Side-chain changes in a minibinder modelled against KdsD

An arginine sits beside an aspartate, a leucine and a valine on one helix of KdsD, the arabinose 5-phosphate isomerase from Burkholderiales, mixing charge and nonpolar surface at the site examined here. All structures were computed, and each effect came from comparing predicted interfaces rather than from measurement.

Target sequence: MGRRLLTHVRDVMRRGVDVPQVAQDVSSVALMREMSAKGLGCSAVVNASGELVGIFTDGDLRRCVEAGVDLRSRTAQDVMHARPLTIKPDLLAVAAARMMEEHGITAVLVADDNQRLQGVVHIRDLMRAKVI

Starting binder, 91 residues: GKLRAFFFNPDDEDERYIRIFIKLIKPAIVSPDDDILRKRLDRIKRLRKAAEESGANPRVLRFLDRAEDYLYKILKIYLKSSSSRRKRRRR

The two are predicted to dock like this:
Amino acid sequence: MGRRLLTHVRDVMRRGVDVPQVAQDVSSVALMREMSAKGLGCSAVVNASGELVGIFTDGDLRRCVEAGVDLRSRTAQDVMHARPLTIKPDLLAVAAARMMEEHGITAVLVADDNQRLQGVVHIRDLMRAKVI
Amino acid sequence: GKLRAFFFNPDDEDERYIRIFIKLIKPAIVSPDDDILRKRLDRIKRLRKAAEESGANPRVLRFLDRAEDYLYKILKIYLKSSSSRRKRRRR
């Protein structure tokens, strides 16, 4: 309990190549390939400057299907949710858990003050680290 | 612990059928192929039947119907495209 309250987001987050992400101009097909490869049910979308500009989730895919959107003719930018929910790396990991519960989500993107994608925290990462 | 209880997925249990569909649809969108599409379509039909027999929320059943239509549209586009390629090859 006490030790877990001192764990920070940066200590448990996935980094680098383990973070699901695509450039905003890639096809929705490439986006879904990235989502499948990383297995977290989401992918970040970044612009040419490397700034985080969006997210696409399994829930978003569900809504696209319901709306009849032709995903094979779209780009990541076309289907993404702008201004994704994020958490800063220096916050306590328990804050990520609370955010997940409050918003009903299983993964949260980690970004710094300059909107640079730093990582992602999945609920399984918190369980493995015994934060939850 | 108590925090684990709080992280139970807030989607209702009927959403489970939707999540299963999501796992099935991604390969069909990423890499459409006649065999893959037909197998996925068959599995969606069985999923829809199972959901109905389990008394799933009508919203879930409507989603599964639209999901079936979505897969069918992908299959039709794929078959039309493949037919055009065969005609050109014969020439």
């Amino acid at each position: 309990m006490g030790r877990r309250l001192l764990t920070h987001v940066r200590d448990v987050m996935r980094r680098g190549v383990d973070v699901p992400q695509v450039a905003q101009d890639v096809s929705s097909v490439a986006l879904m390939r990235e989502m499948s490869a990383k297995g977290l049910g989401c992918s970040a979308v970044v612009n040419a400057s490397g700034e985080l500009v969006g997210i696409f989730t399994d829930g978003d895919l569900r809504r696209c299907v319901e709306a009849g959107v032709d995903l094979r003719s779209r780009t990541a930018q076309d289907v993404m949710h702008a201004r994704p929910l994020t958490i800063k790396p220096d916050l306590l990991a328990v804050a990520a858990a609370r955010m997940m519960e409050e918003h009903g989500i299983t993964a949260v993107l980690v970004a710094d003050d300059n909107q640079r994608l730093q990582g992602v925290v999945h609920i399984r990462d918190l369980m493995r680290a015994k934060v939850i | 612990g108590k925090l684990r209880a709080f992280f139970f997925n807030p989607d209702d249990e009927d959403e489970r059928y939707i999540r299963i569909f999501i796992k099935l649809i991604k390969p069909a969108i990423v890499s459409p192929d006649d065999d893959i599409l037909r197998k996925r379509l068959d599995r969606i039909k069985r999923l829809r039947k199972a959901a109905e027999e389990s008394g799933a929320n009508p919203r879930v059943l409507r989603f599964l119907d639209r999901a079936e239509d979505y897969l069918y549209k992908i299959l039709k586009i794929y078959l039309k495209s493949s037919s055009s390629r065969r005609k050109r090859r014969r020439r």

Binder helices 2 and 4 lay against the target stretch from D58 to R72, helix 2 also reached target M32 and R33, and helix 1 met a separate patch around target E101, I123 and I132. Each variant was compared with the working design, the best so far. All mutations were in the binder.

1. F6Q/K26M replaced a ring resting on target E101 and a lysine that lay against target L61 and formed a salt bridge with D58. Predicted affinity fell sharply, and no reliable complex emerged. Methionine cannot pair with aspartate, a plausible cost, although F6Q may have contributed.

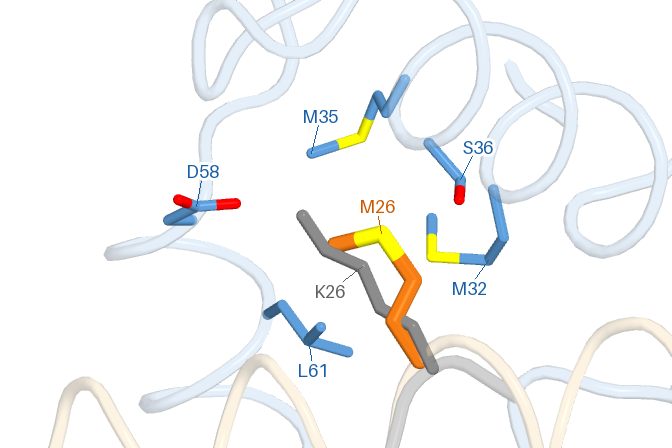
K26M near target M32, D58 and L61, with the old side chain gray, the new one orange and target residues blue. The close-ups each come from a single predicted structure, whose polar contacts are dashed; the discussion ignores those that don't recur across predictions.

2. F6L/I22V/V30P altered the contacts of F6 with target E101, I22 with target D58, L61 and R62, and V30 with target M32 and R33. The variant was likely a far poorer binder and could not be placed with confidence. Valine may have underfilled position 22, or proline may have distorted helix 2.

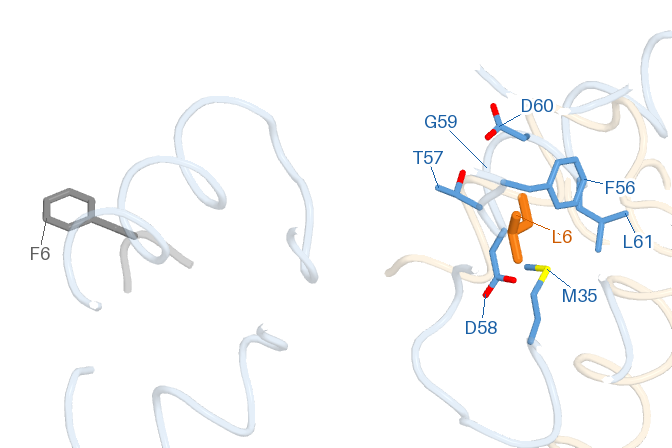
F6L, laid onto the earlier pose, near target F56, D58 and L61.

3. F6H/E15A/A67K changed the ring on target E101, a glutamate without a stable partner, and an alanine grazing target V65. The combination was predicted to impair binding severely, leaving no dependable arrangement. A long, charged side chain may fit poorly beside V65, but the mutations could not be separated.

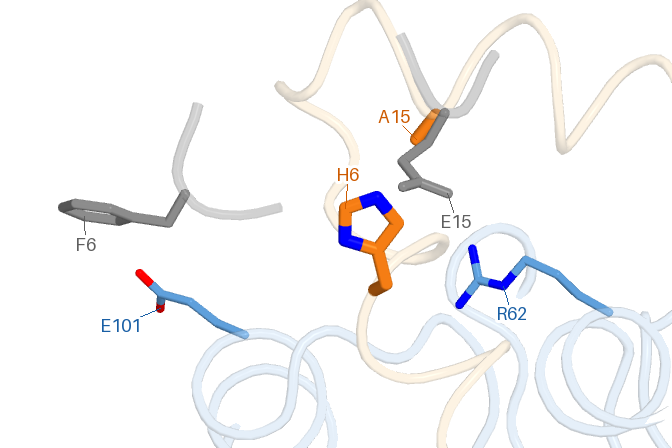
F6H and E15A, laid onto the earlier pose, with target R62 and E101.

4. R4M/Y70M replaced an arginine that brushed target M127 and a tyrosine that lay against target V65, G68 and V69 while hydrogen-bonding to the backbone of V69 and L71. Computed affinity dropped steeply, and the docking became uncertain. Y70M was the likelier cause, since methionine offers neither the ring nor the hydroxyl.

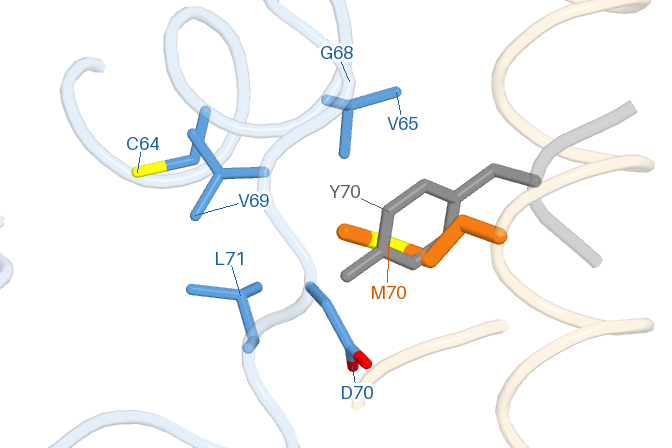
Y70M beside target V65, G68, V69 and L71.

5. L3I/P27L changed a leucine touching target I132 and a helix 2 proline with no lasting target contact. The variant was likely a better binder and became the working design. I3 reached target A97 as well as I132. L27 stayed off the target, but neighbouring I25, K26 and I29 gained target V65, M32 and V29, respectively, while contacts from binder F21 and P32 and a hydrogen bond from I29 to target R72 disappeared. Removing the proline may have regularized the helix, though neither mutation was tested alone.

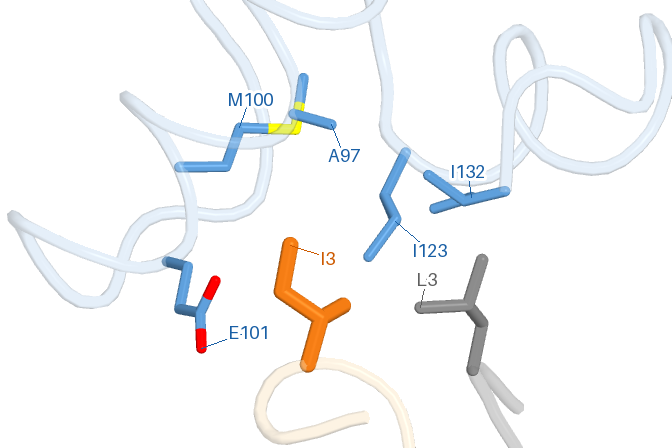
L3I near target A97, I123 and I132, with the old binder laid onto the new pose.

6. I3Y/F7H/I74Y replaced I3, on target A97 and I132; F7, now on target T106 and I123; and I74, at the edge of target R72. Predicted binding hardly moved, and the variant was not kept. The binder shifted and positions 3 and 7 disengaged, while Y74 met target D70 and R72, forming a backbone hydrogen bond with the latter, and binder F8 reached target T106. These gains may have offset the losses.

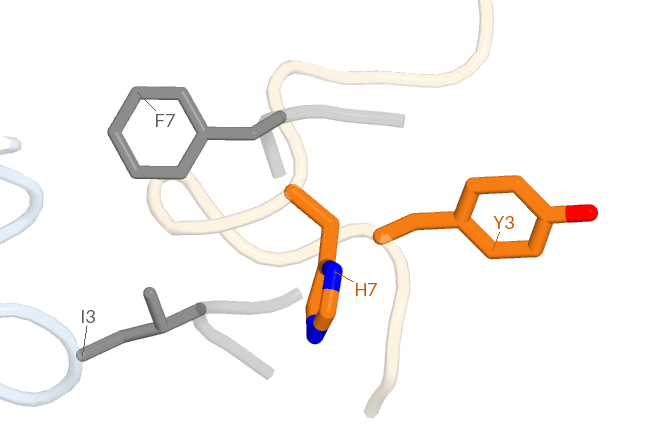
I3Y and F7H, with the old binder laid onto the new pose and no target residue close enough to be drawn.

7. I22R/I29L changed the isoleucines that lay against target D58, L61 and R62 and against target V29 and M32, respectively. Modelled affinity was greatly diminished, with no trustworthy complex. Arginine at 22 would bring a bulky positive group close to target R62, a plausible penalty, although the altered branching at 29 could also have mattered.

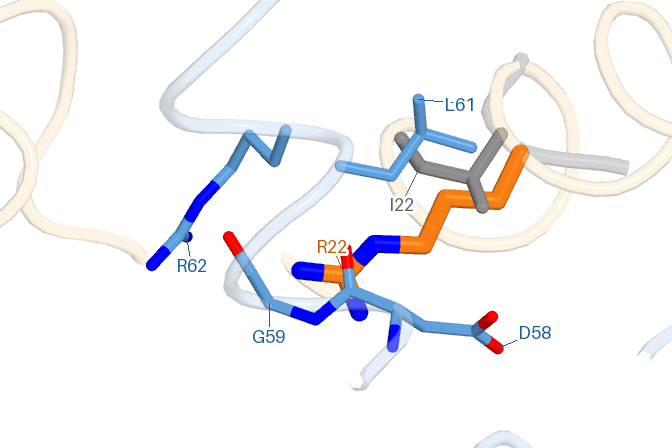
I22R, laid onto the earlier pose, near target D58, L61 and R62.

8. F7I/I74L altered the ring on target T106 and I123 and the isoleucine skimming target R72. The variant was likely on par with the working design, which was retained. I7 touched target I123 and M127, and L74 settled against R72. Both positions appeared to accept another nonpolar side chain.

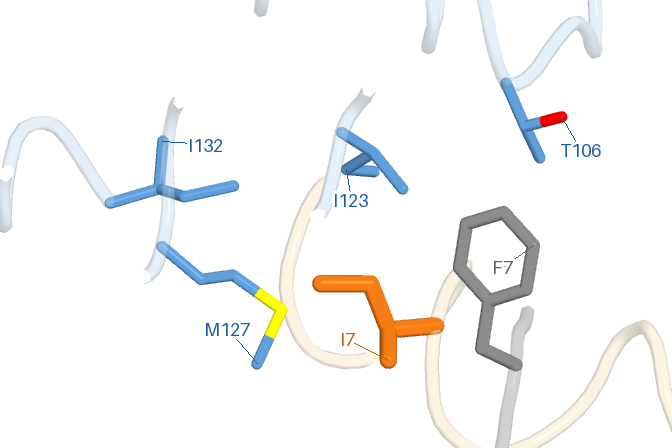
F7I among target T106, I123, M127 and I132.

9. A67R/Y70R put arginines in place of the alanine near target V65 and the tyrosine bonded to the backbone of target V69 and L71. Binding was predicted to suffer greatly, and no convincing placement was found. Flexible, charged side chains probably suited the surface around V65 poorly.

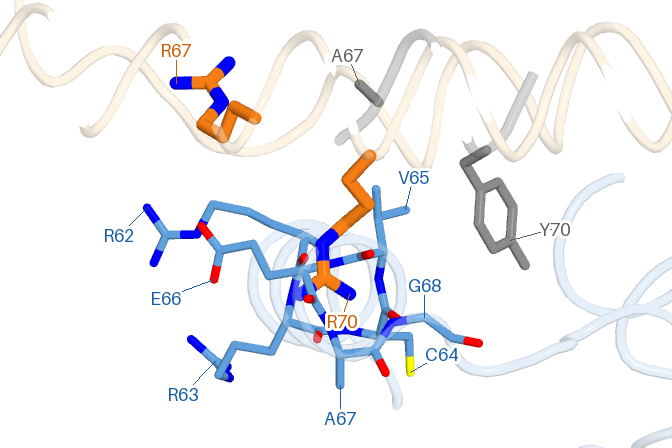
A67R and Y70R, laid onto the earlier pose, near target R62, V65 and E66.

10. E15K/K73F/I74E changed a glutamate now salt-bridged to target R62, a lysine with no persistent contact, and the isoleucine near target R72. Predicted affinity declined drastically, and the complex was poorly defined. Reversing the charge at 15 could have turned attraction to R62 into repulsion, but that effect was not isolated.

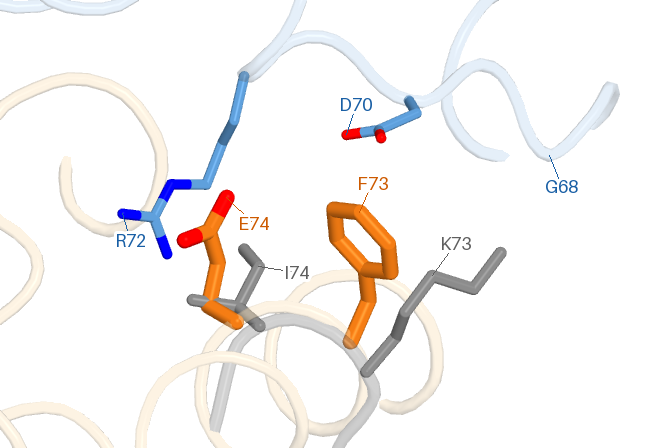
K73F and I74E, laid onto the earlier pose, near target G68, D70 and R72.

11. V30A/A67L/I77A changed V30, on target M32 and R33; A67, near target V65; and the loop residue I77, on target R72. The variant was likely a poorer binder. A30 kept only R33, A77 scarcely reached R72, and L67 gained nothing on V65. Binder F7, I22 and R66 also lost target I123, L61 and E66, respectively, suggesting a general loosening.

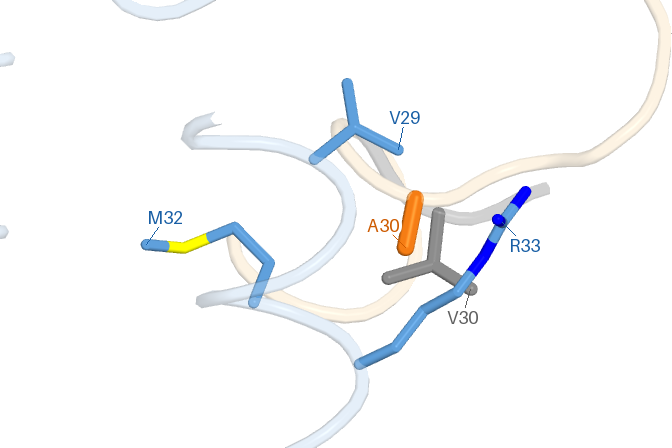
V30A beside target V29, M32 and R33.

12. K2R/F6Y/I18Y replaced K2 and F6, now only marginally touching target E101 and G104, respectively, and I18, which rested on target R62. The changes left predicted binding essentially unaltered and were not carried forward. R2 and Y6 had no stable partners, Y18 still covered R62, and binder F7 gained target E101. Positions 2 and 6 seemed peripheral in this pose.

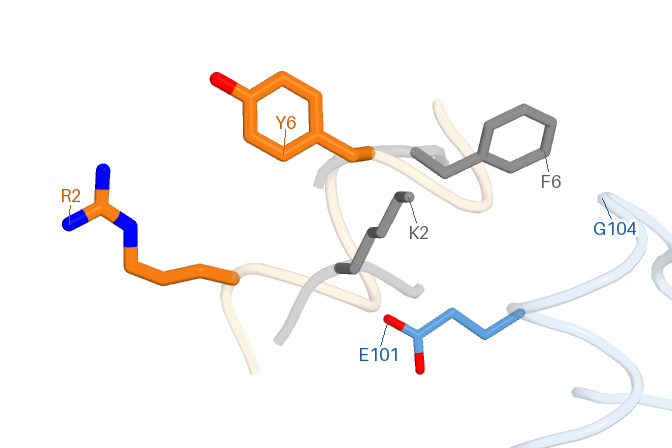
K2R and F6Y with target E101 and G104.

13. I3V/Y70E/I77N altered I3, on target A97 and I132; Y70, on target V65 and L71; and I77, on target R72. Computed affinity was much reduced. V3 and N77 lost their partners, and E70 only grazed target V65, G68 and V69, without the backbone hydrogen bonds. The cost was probably shared among these losses.

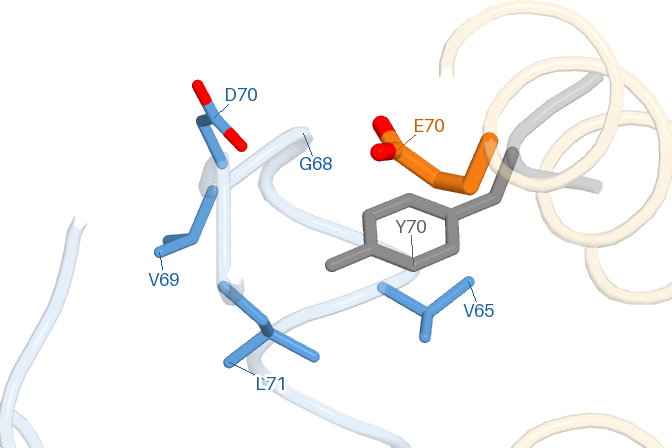
Y70E near target V65, G68, V69 and L71.

14. I22E/I77R introduced charges where isoleucines had covered target D58, L61 and R62 and target R72, respectively. The variant was expected to bind less well. E22 formed a salt bridge with R62 and R77 with target D70, but E22 also left L61 and sat close to the like-charged D58. The new pairs apparently did not repay that repulsion and the lost nonpolar contact.

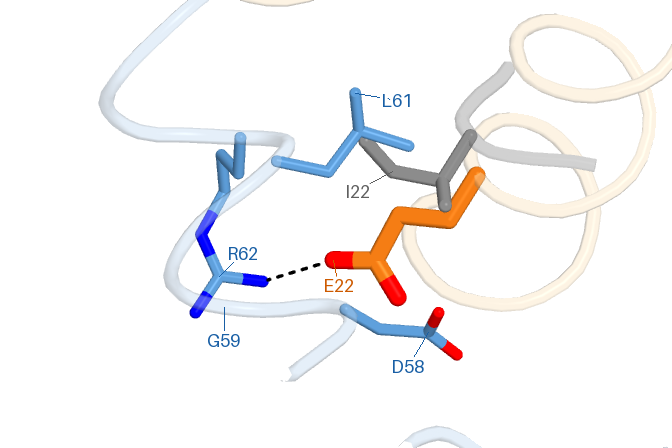
I22E among target D58, L61 and R62.

15. I22L/A67R changed the isoleucine on target D58, L61 and R62 and the alanine bordering target V65. The pair was predicted to weaken binding greatly. L22 kept the same partners, R67 remained marginal, and binder I25 lost V65 while binder Y78 gained target R72. These contacts did not explain so large a decline; crowding at 67 or leucine's different shape could have been responsible.

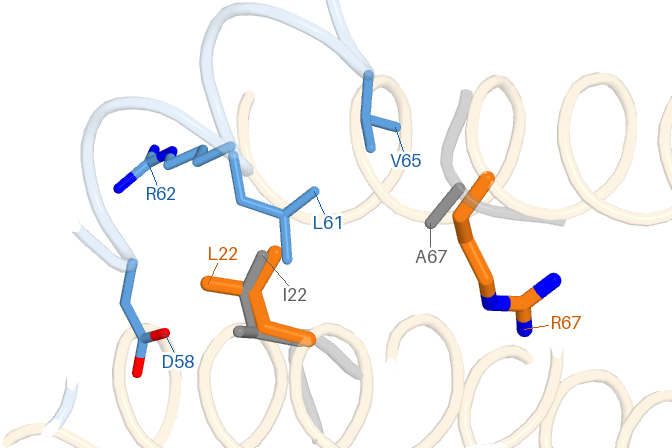
I22L and A67R with target D58, L61, R62 and V65.

16. F7W/I18D/Y70E replaced F7, on target T106 and I123; I18, on target R62; and Y70, which held the backbone of target V69 and L71. Modelled affinity diminished, and the binder moved. W7 spread over target M100, E101, G104 and I123, but D18 hardly met R62. E70 paired with R62 close to the like-charged target E66, and binder I22 and K26 lost target L61 and M32, respectively. The larger ring and new backbone bonds to target R72 seemingly could not compensate.

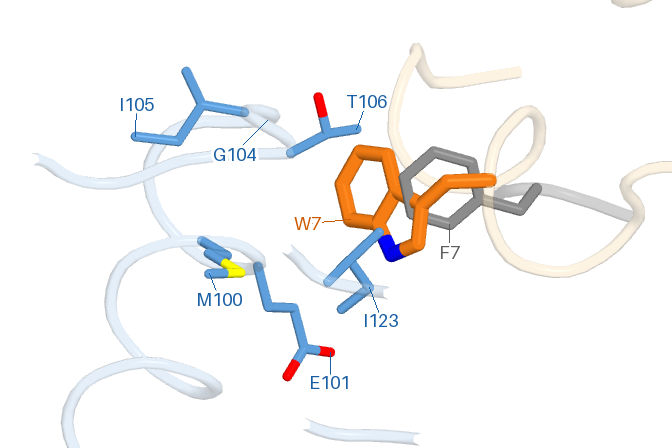
F7W near target M100, E101, G104 and I123.

17. I25V/A67F shortened the isoleucine on target L61 and V65 and enlarged the alanine near V65. The variant was likely a much poorer binder. F67 reached both target residues, but V25 disengaged, and binder I22, K26 and I29 lost target L61, M32 and V29, respectively. The ring may have displaced helix 2.

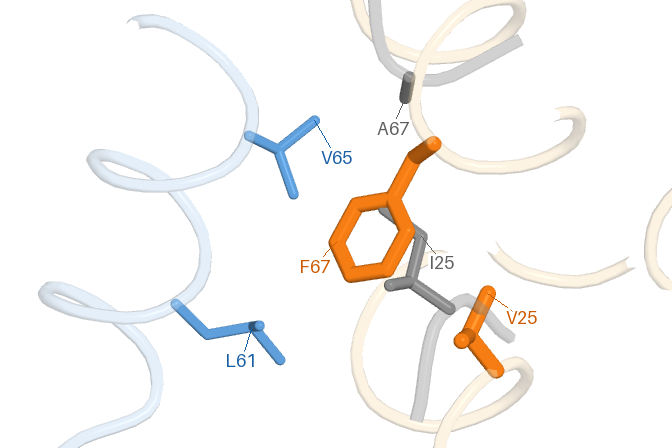
I25V and A67F beside target L61 and V65.

18. F6I/V30A/Y78S changed F6, at the fringe of target G104; V30, on target M32 and R33; and Y78, a loop residue without a regular partner. The combination was predicted to improve binding and became the working design. I6 and S78 stayed clear of the target, and A30 kept both partners, unlike in variant 11. Binder I74 gained target D70, while I25 lost target V65. The contacts offered no clear explanation, and no single mutation could be credited.

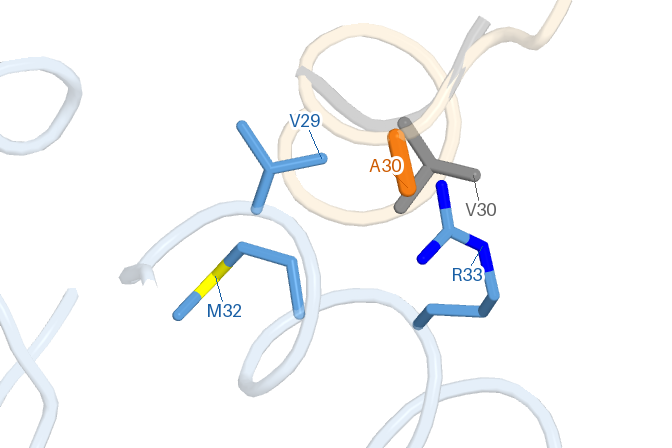
V30A with target V29, M32 and R33.

19. I29M/F63M/Y70F altered I29, now on target V29, M32 and R72; F63, on target R62, V65 and E66; and the hydrogen-bonding Y70. Predicted affinity fell far below that of the working design. M29 moved to target S28, M32 and L71, M63 kept only R62, and binder E15 and I18 lost R62. F70 touched target V65 and L71 but made no backbone bonds. The missing hydroxyl probably mattered, though the other mutations may have shared the blame.

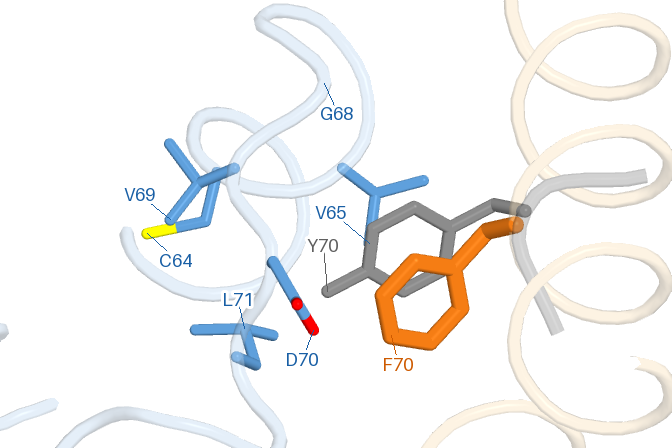
Y70F beside target V65, G68, V69 and L71.

The best design overall was variant 18, carrying L3I/F6I/P27L/V30A/Y78S. Its interface was modelled with confidence, and it was predicted to bind far better than the starting design.

Final sequence: GKIRAIFFNPDDEDERYIRIFIKLIKLAIASPDDDILRKRLDRIKRLRKAAEESGANPRVLRFLDRAEDYLYKILKISLKSSSSRRKRRRR

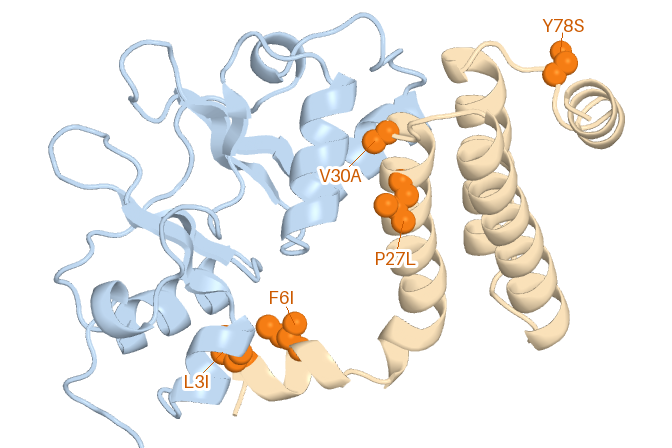
The final complex, with the target pale blue, the binder pale orange and the side chains that differ from the start as orange spheres.

The predictions favored nonpolar cover of the target helix from D58 to E66, supplied by binder I18, I22, I25 and F63 and flanked by salt bridges from K26 to target D58 and E15 to target R62. They favored tyrosine at 70, with a ring for target V65 and a hydroxyl suited to the backbone of target V69 and L71. Binder I29 and A30 covered the patch around target M32, and I74 and L75 lay against target R72. Helix 1 was more tolerant, ending with I3 and F7 on target I123 and K2 paired with target E101. Both improved variants included changes away from direct contact, among them removal of the helix 2 proline. The predictions argued against replacing I22 or Y70, enlarging A67, removing the charges at 15 and 26, or trading nonpolar contact for salt bridges beside like charges, although every such change was tested alongside others.